Engineer: A lone tyrosine sits in a loop beside a largely hydrophobic helical patch on our target, the anti-sigma factor antagonist from Eubacteriales. The binder is a 75-residue minibinder.

Target sequence: MSLVIDKQYDGFNKRWSMQLAGEVDIYTAGQLKESFTSMLEEKKDTIEIDAKDLEYIDSTGLGVLIGVLKKLKEEDKNVIILNIKPSIKKLLHITGLDKIFIIE

Starting binder: SRRAEIREVAHFWAAVDFGLPSGNPSDFRLMDRATVRRRLERVADMASDFYDFLAARFGLTRDELIDEMTDILRE

Predicted structure:
């Protein structure tokens, strides 16, 4: 039930660099949503998420990701997810979300 | 198939969103359909962007998706 979010705008690559560690669930999804809101208010750009330490995400967390992607797509920007655990990658595949996020 | 994909999603999310171990829906088989549907509807309301996306992916309304998932979880 804890989530650590680190984020930094990369002016060289013109995108946000974010690291998620821990769990996104009903108790922490709001924290993630507020971070996205703050980031987009500053600069509406592609968000690259390092998920190496993301241990868990539920439907509320996936909903937050879809919500921010919808906003980014208004400006033809993307959400990129790096180093995602196989169990979470399977979740994205069975829901079809792997077709709308860039998974590297 | 669409039904098989919905079944896989339903069993996975039973573990994640309802706290059941290994996505086992056996507890749902002990509950009446209306109660299962109401609980799933509450989850869908809390995660509405996800469930709207999922419904659209399967060519269903949210209500149709919830109905199919309810029936699958009670199998």
């Amino acid at each position: 039930m804890s989530l650590v979010i680190d984020k930094q705008y990369d002016g060289f690559n013109k995108r946000w660099s974010m690291q998620l560690a821990g769990e996104v669930d009903i108790y922490t999804a709001g924290q993630l949503k507020e971070s996205f809101t703050s980031m987009l208010e500053e600069k509406k750009d592609t968000i690259e998420i390092d998920a190496k330490d993301l241990e868990y995400i539920d439907s509320t967390g996936l909903g937050v990701l879809i919500g921010v992607l919808k906003k980014l797509k208004e400006e033809d920007k993307n959400v990129i997810i790096l180093n995602i655990k196989p169990s979470i990658k399977k979740l994205l595949h069975i829901t079809g979300l792997d077709k709308i996020f860039i998974i590297e | 198939s669409r039904r098989a994909e919905i079944r896989e999603v339903a069993h996975f999310w039973a573990a994640v969103d309802f706290g059941l171990p290994s996505g086992n829906p056996s507890d749902f088989r002990l509950m009446d359909r209306a109660t299962v549907r109401r609980r799933l509807e509450r989850v869908a309301d809390m995660a509405s962007d996800f469930y709207d996306f999922l419904a659209a992916r399967f060519g269903l309304t949210r209500d149709e998706l919830i109905d199919e998932m309810t029936d699958i979880l009670r199998e």

Analyst: All the structures and binding effects we discuss are computed predictions, and none is a measurement.

Engineer: The first round is F53→D, in the binder's third helix, where the ring rests against target I66, G96, L97 and I100. What happens?

Analyst: It is a large predicted loss, with no reliable placement of the binder. Burying a charge in that greasy patch is probably costly. The start remains the running best.

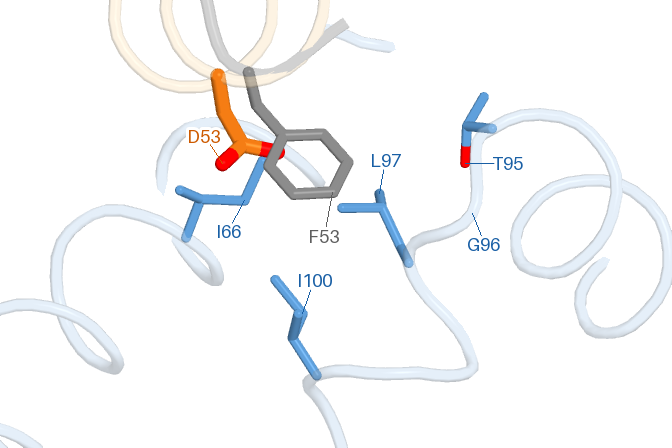
F53→D, with the old side chain in gray, the new one in orange, and target I66, G96, L97 and I100 in blue. Only one of the repeated predictions is pictured each time, with dashes for its possible hydrogen bonds; only those that persist from model to model count as bonds in the text.

Engineer: What about V9→I, W13→M, D49→F and F50→Q together? On the target, V9 touches I94, and W13 covers D58, S59, L62 and L91. D49 meets target G63 and I66 and pairs with K70, while F50 contacts target S59, L62, I66, T95 and L97.

Analyst: By the model, that variant is far less likely to bind. No dependable pose emerges. Losing a salt bridge and making a packed position polar could both contribute, but the substitutions cannot be separated.

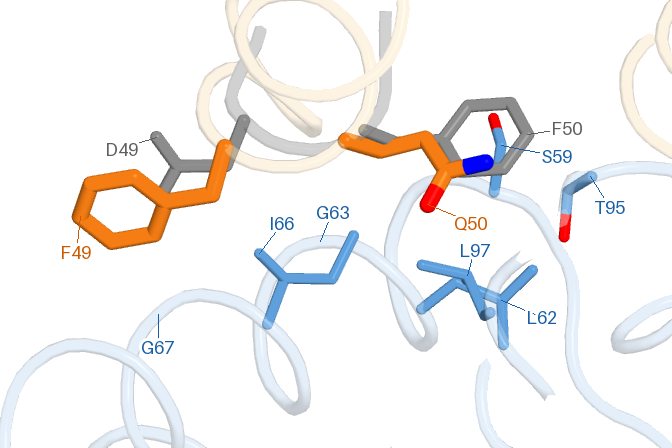
F50→Q and D49→F near target S59, L62, G63 and I66.

Engineer: And W13→L alone, replacing that first-helix ring against target D58, S59, L62 and L91?

Analyst: A large predicted gain makes this the running best. Leucine only grazes target L91, but binder F12 now reaches target K90, and binder D17 gains a hydrogen bond to the backbone of target S59. The bulky tryptophan may have kept the helix from settling.

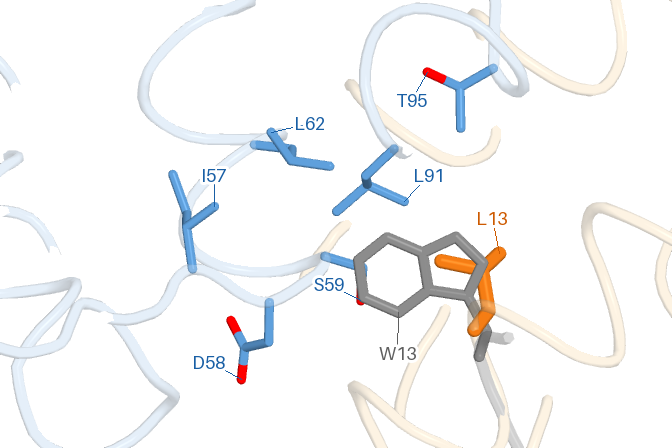
W13→L beside target D58, S59, L62 and L91.

Engineer: Next come V16→F, L20→M, A47→S and Y51→L. V16 has a backbone hydrogen bond to target Y56 and touches D58, and L20 has no lasting contact. A47 lies against target S59 and T60, and Y51 brushes target S59.

Analyst: These are expected to hurt badly. F16 trades packing against target D58 for Y56, S47 hydrogen-bonds to target S59 and T60, and M20 and L51 have no stable partners. Those contacts do not readily explain the loss.

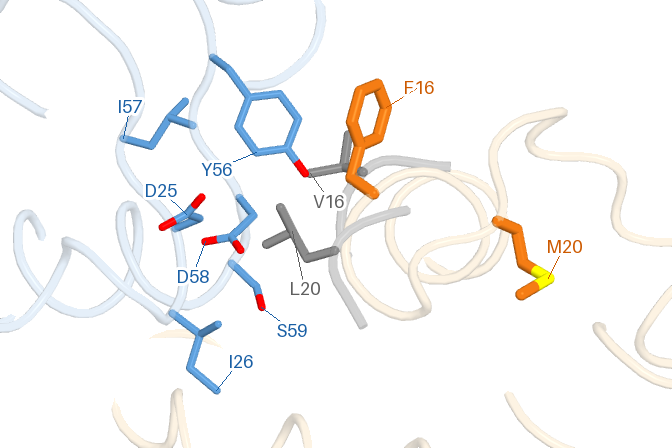
V16→F and L20→M near target Y56, I57 and D58.

Engineer: Does F53→V suit the ring's spot on target I66, G96, L97 and I100?

Analyst: The predicted loss is large. Valine keeps only I66, and binder R57 loses a hydrogen bond to the backbone of target I94. Though hydrophobic, valine seems too short to span the patch.

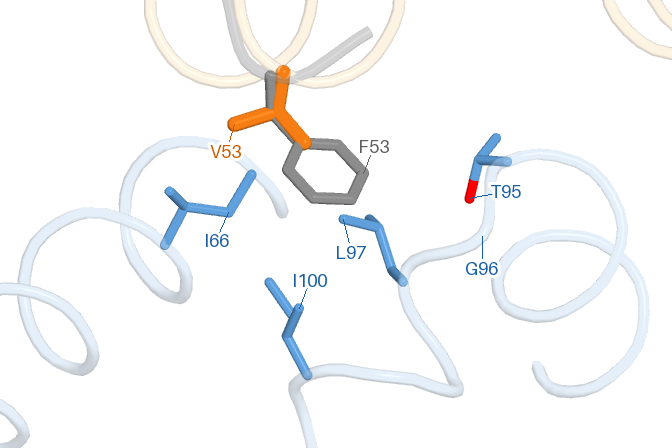
F53→V facing target I66, G96, L97 and I100.

Engineer: How does F12→A fare? That first-helix ring leans on target K90, L91 and I94.

Analyst: It is expected to help greatly, and joins L13 in the running best. Alanine retains only I94, and some packing elsewhere disappears too, so contacts alone do not explain the gain. Perhaps less bulk lets this helix sit more comfortably.

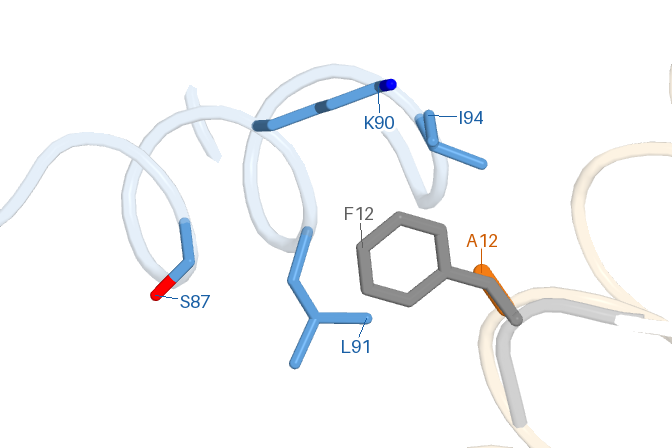
F12→A beside target K90, L91 and I94.

Engineer: Now take L13→F, D17→N, D49→T and L54→F. L13 skims target S59, L91 and T95, and D17 hydrogen-bonds to target S59 near D58. D49 touches target I66 and pairs with K70, while L54 rests on target T95.

Analyst: Binding becomes much less likely in the model, which finds no convincing pose. Renewed bulk at binder position 13 or disturbed polar contacts could be responsible, though neither is isolated.

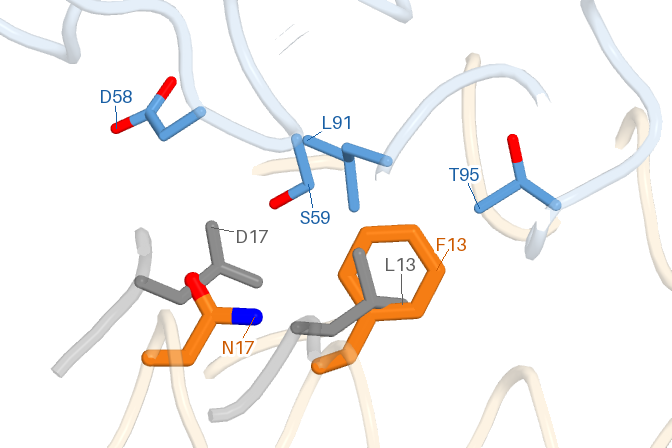
D17→N and L13→F near target D58, S59, L91 and T95.

Engineer: Suppose three of those positions take L13→I, D17→E and L54→R instead, along with M46→H, whose second-helix methionine touches target I26.

Analyst: That is also a large predicted loss without a trustworthy pose. A longer acid might misalign the bonds to target S59, and two hydrophobic contacts turn polar, but the cause stays uncertain.

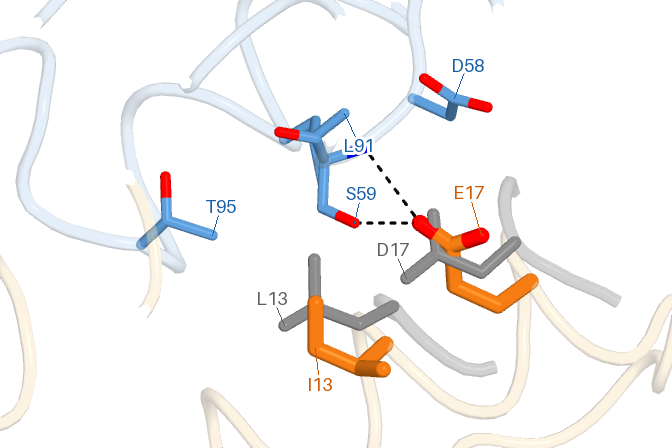
D17→E and L13→I near target D58, S59, L91 and T95.

Engineer: What of E5→Q, L20→G, S26→P and F50→L? Only F50 has steady contacts, with target S59, L62, I66, T95 and L97.

Analyst: The set brings a predicted gain, and all four enter the running best. L50 keeps target S59, L62 and I66. G20 grazes target Y56, and neighbouring binder P21 now settles against that tyrosine, while Q5 and P26 stay off the interface. A more flexible loop may help, but no single substitution can take the credit.

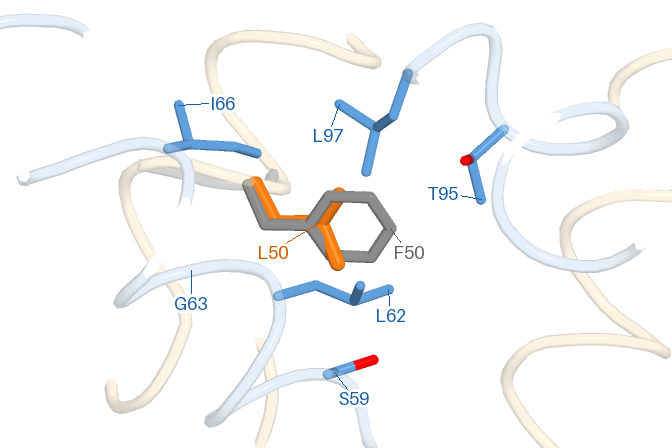
F50→L among target S59, L62, I66, T95 and L97.

Engineer: D17→L replaces an acid that hydrogen-bonds to the side chain and backbone of target S59, yet sits near the like charge of target D58. Which way does it go?

Analyst: Toward a large predicted loss. Leucine lies against D58 but cannot make those hydrogen bonds, which apparently outweigh any repulsion between the acids.

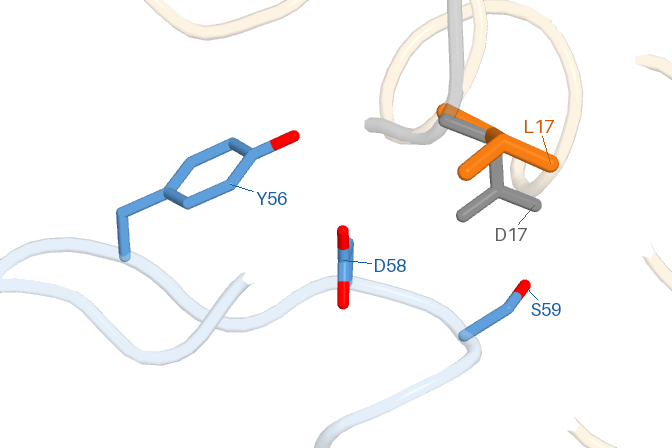
D17→L beside target Y56, D58 and S59.

Engineer: And V9→I, where the first helix meets target I94?

Analyst: The prediction hardly moves, so V9 stays. Isoleucine adds target T95, and binder E8 reaches target I94, but this extra packing seems to count for little.

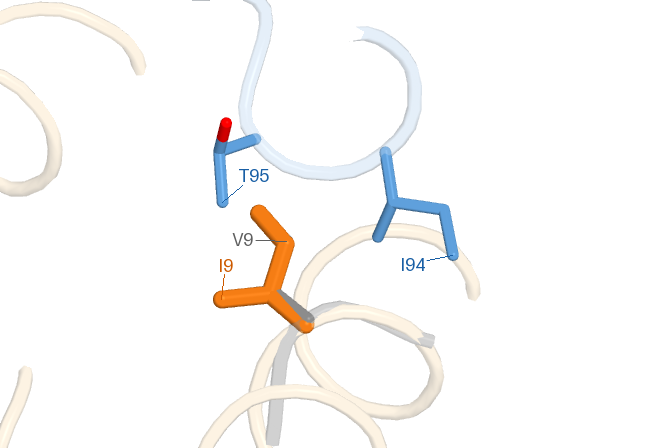
V9→I next to target I94 and T95.

Engineer: L13→W restores the starting residue where leucine lightly touches target S59, L62, L91 and T95. How does it do in this background?

Analyst: It is expected to hurt. Tryptophan presses against target D58, S59, L62 and L91 and hydrogen-bonds to T95, yet binder D17, P21 and L50 each lose packing. As before, the ring may make its contacts at its neighbours' expense.

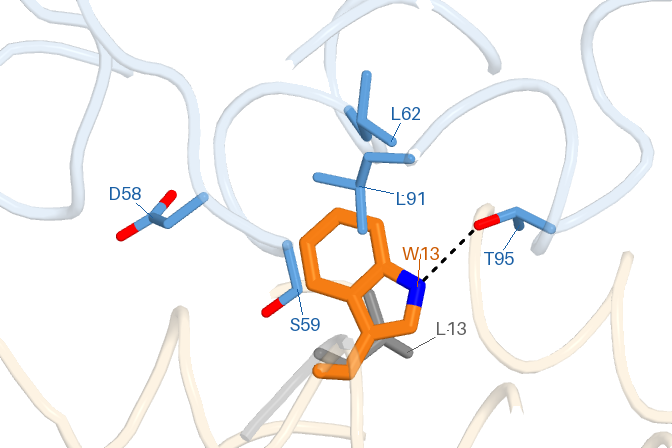
L13→W among target D58, S59, L62, L91 and T95.

Engineer: What follows from R57→L? This third-helix arginine hydrogen-bonds to the backbone of target I94 and T95.

Analyst: Predicted binding is about level, and R57 is kept. Leucine merely brushes T95, suggesting those bonds add little, perhaps because water competes for them.

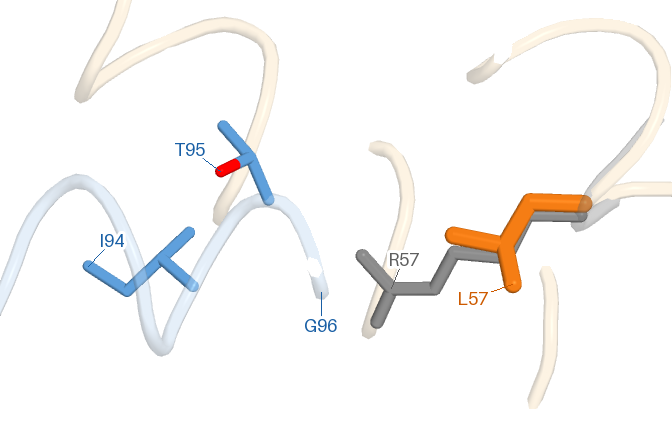
R57→L near target I94, T95 and G96.

Engineer: In the second helix, V43 just reaches target S59. What does V43→Y do?

Analyst: It makes no real difference in the model, so V43 remains. Tyrosine meets target I26 and T60, and binder M46 also reaches T60. There appears to be room for a ring, but little reward.

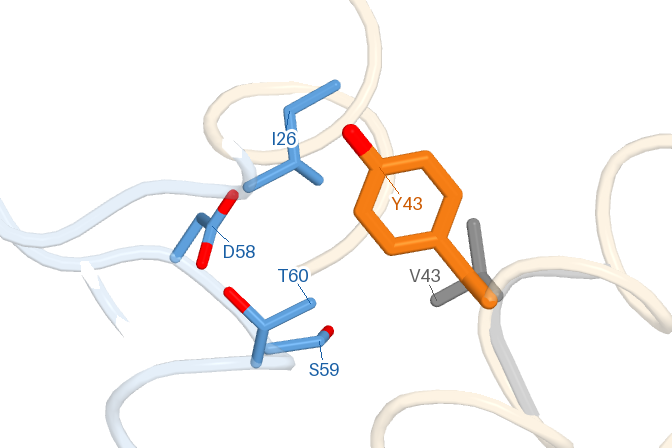
V43→Y beside target I26, S59 and T60.

Engineer: Consider a round of E8→V, V16→L, G20→N and F53→L. E8 grazes target I94, and G20 target Y56. V16 bonds through its backbone to target Y56 and touches D58 and L91, while F53 covers target G96, L97 and I100.

Analyst: Together they give a large predicted loss. V8 rests on target I94 and L16 adds packing against target Y56, but binder N20 and P21 lose hold of that tyrosine. L53 touches target I66 and L97, giving up G96 and I100. Removing the ring is a plausible cause, given the other substitutions there, though the loop may matter too.

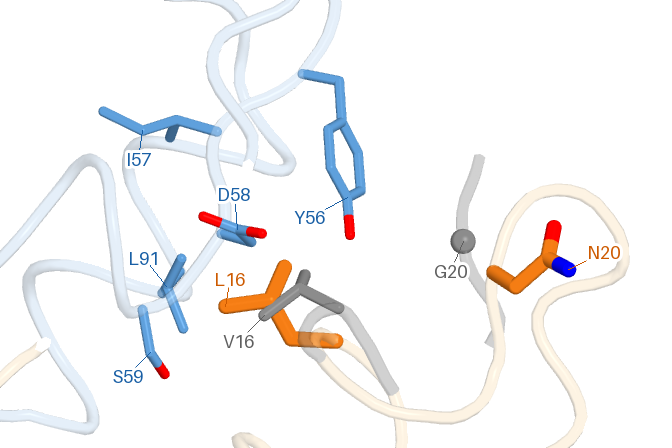
V16→L and G20→N near target Y56, D58 and L91.

Engineer: How about D49→H, at the third-helix acid that touches target I66 and forms a salt bridge with K70?

Analyst: Expected binding is essentially unchanged, and D49 stays. Histidine lies along target G63, I66 and G67, so new packing may offset the missing salt bridge.

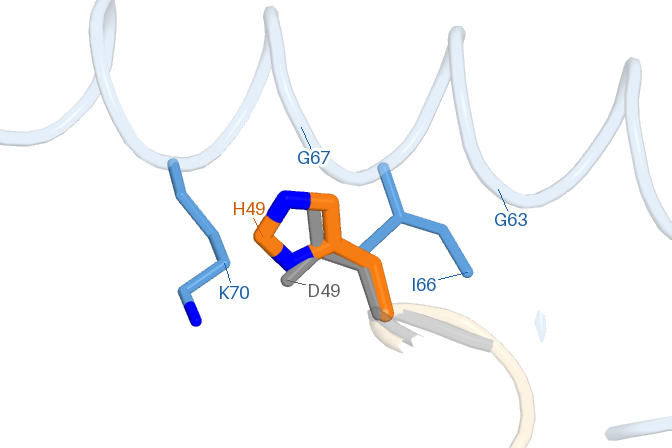
D49→H alongside target G63, I66, G67 and K70.

Engineer: And V16→I, where valine has that backbone bond to target Y56 and contacts D58 and L91?

Analyst: The model rates it about even, leaving the running best as it is. Isoleucine keeps the same contacts, as might be expected of a similar branched side chain, though binder P21 slips off target Y56.

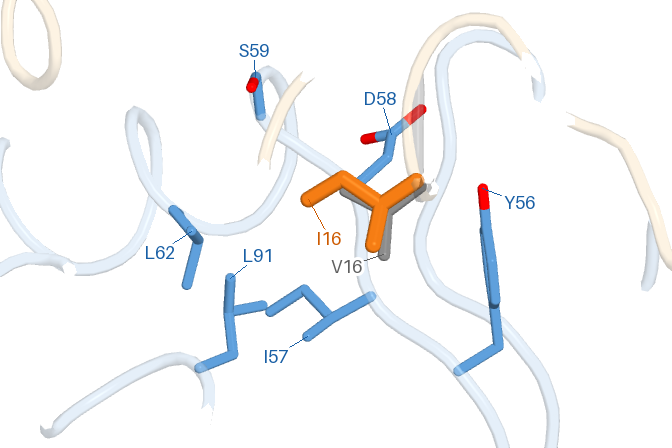
V16→I beside target Y56, D58 and L91.

Engineer: Which design comes out best overall?

Analyst: The one carrying E5→Q, F12→A, W13→L, L20→G, S26→P and F50→L. By the model, it is far more likely to bind than the start, and its interface is confidently predicted.

Its sequence: SRRAQIREVAHALAAVDFGGPSGNPPDFRLMDRATVRRRLERVADMASDLYDFLAARFGLTRDELIDEMTDILRE

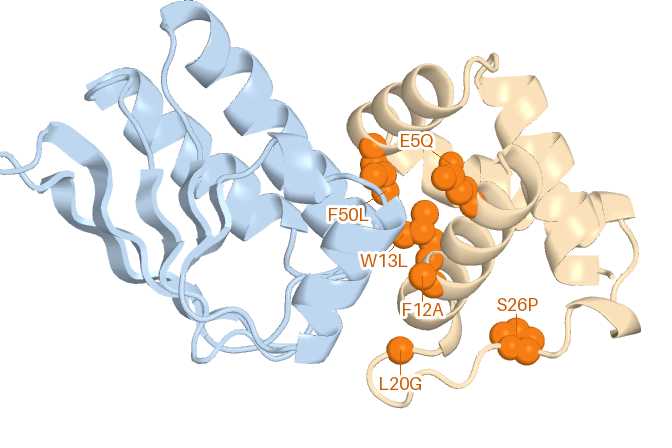
The final complex, with the target in pale blue, the binder in pale orange, and side chains that differ from the start as orange spheres.

Engineer: So what does this target want from a binder?

Analyst: The predictions favor two anchors: phenylalanine at binder position 53, over target G96, L97 and I100, and aspartate at 17, hydrogen-bonded to target S59. Along the first helix they prefer modest side chains, with alanine at 12, leucine at 13, and valine or isoleucine at 9 and 16. Leucine at 50 against target L62 and I66, and glycine at 20 near target Y56, are supported only as part of a group. Binder positions 43, 49 and 57 each tolerate a quite different residue.

They argue against a smaller or charged residue at 53, a hydrophobic replacement at 17, and bulky rings at 12 or 13, even when those rings touch more of the target.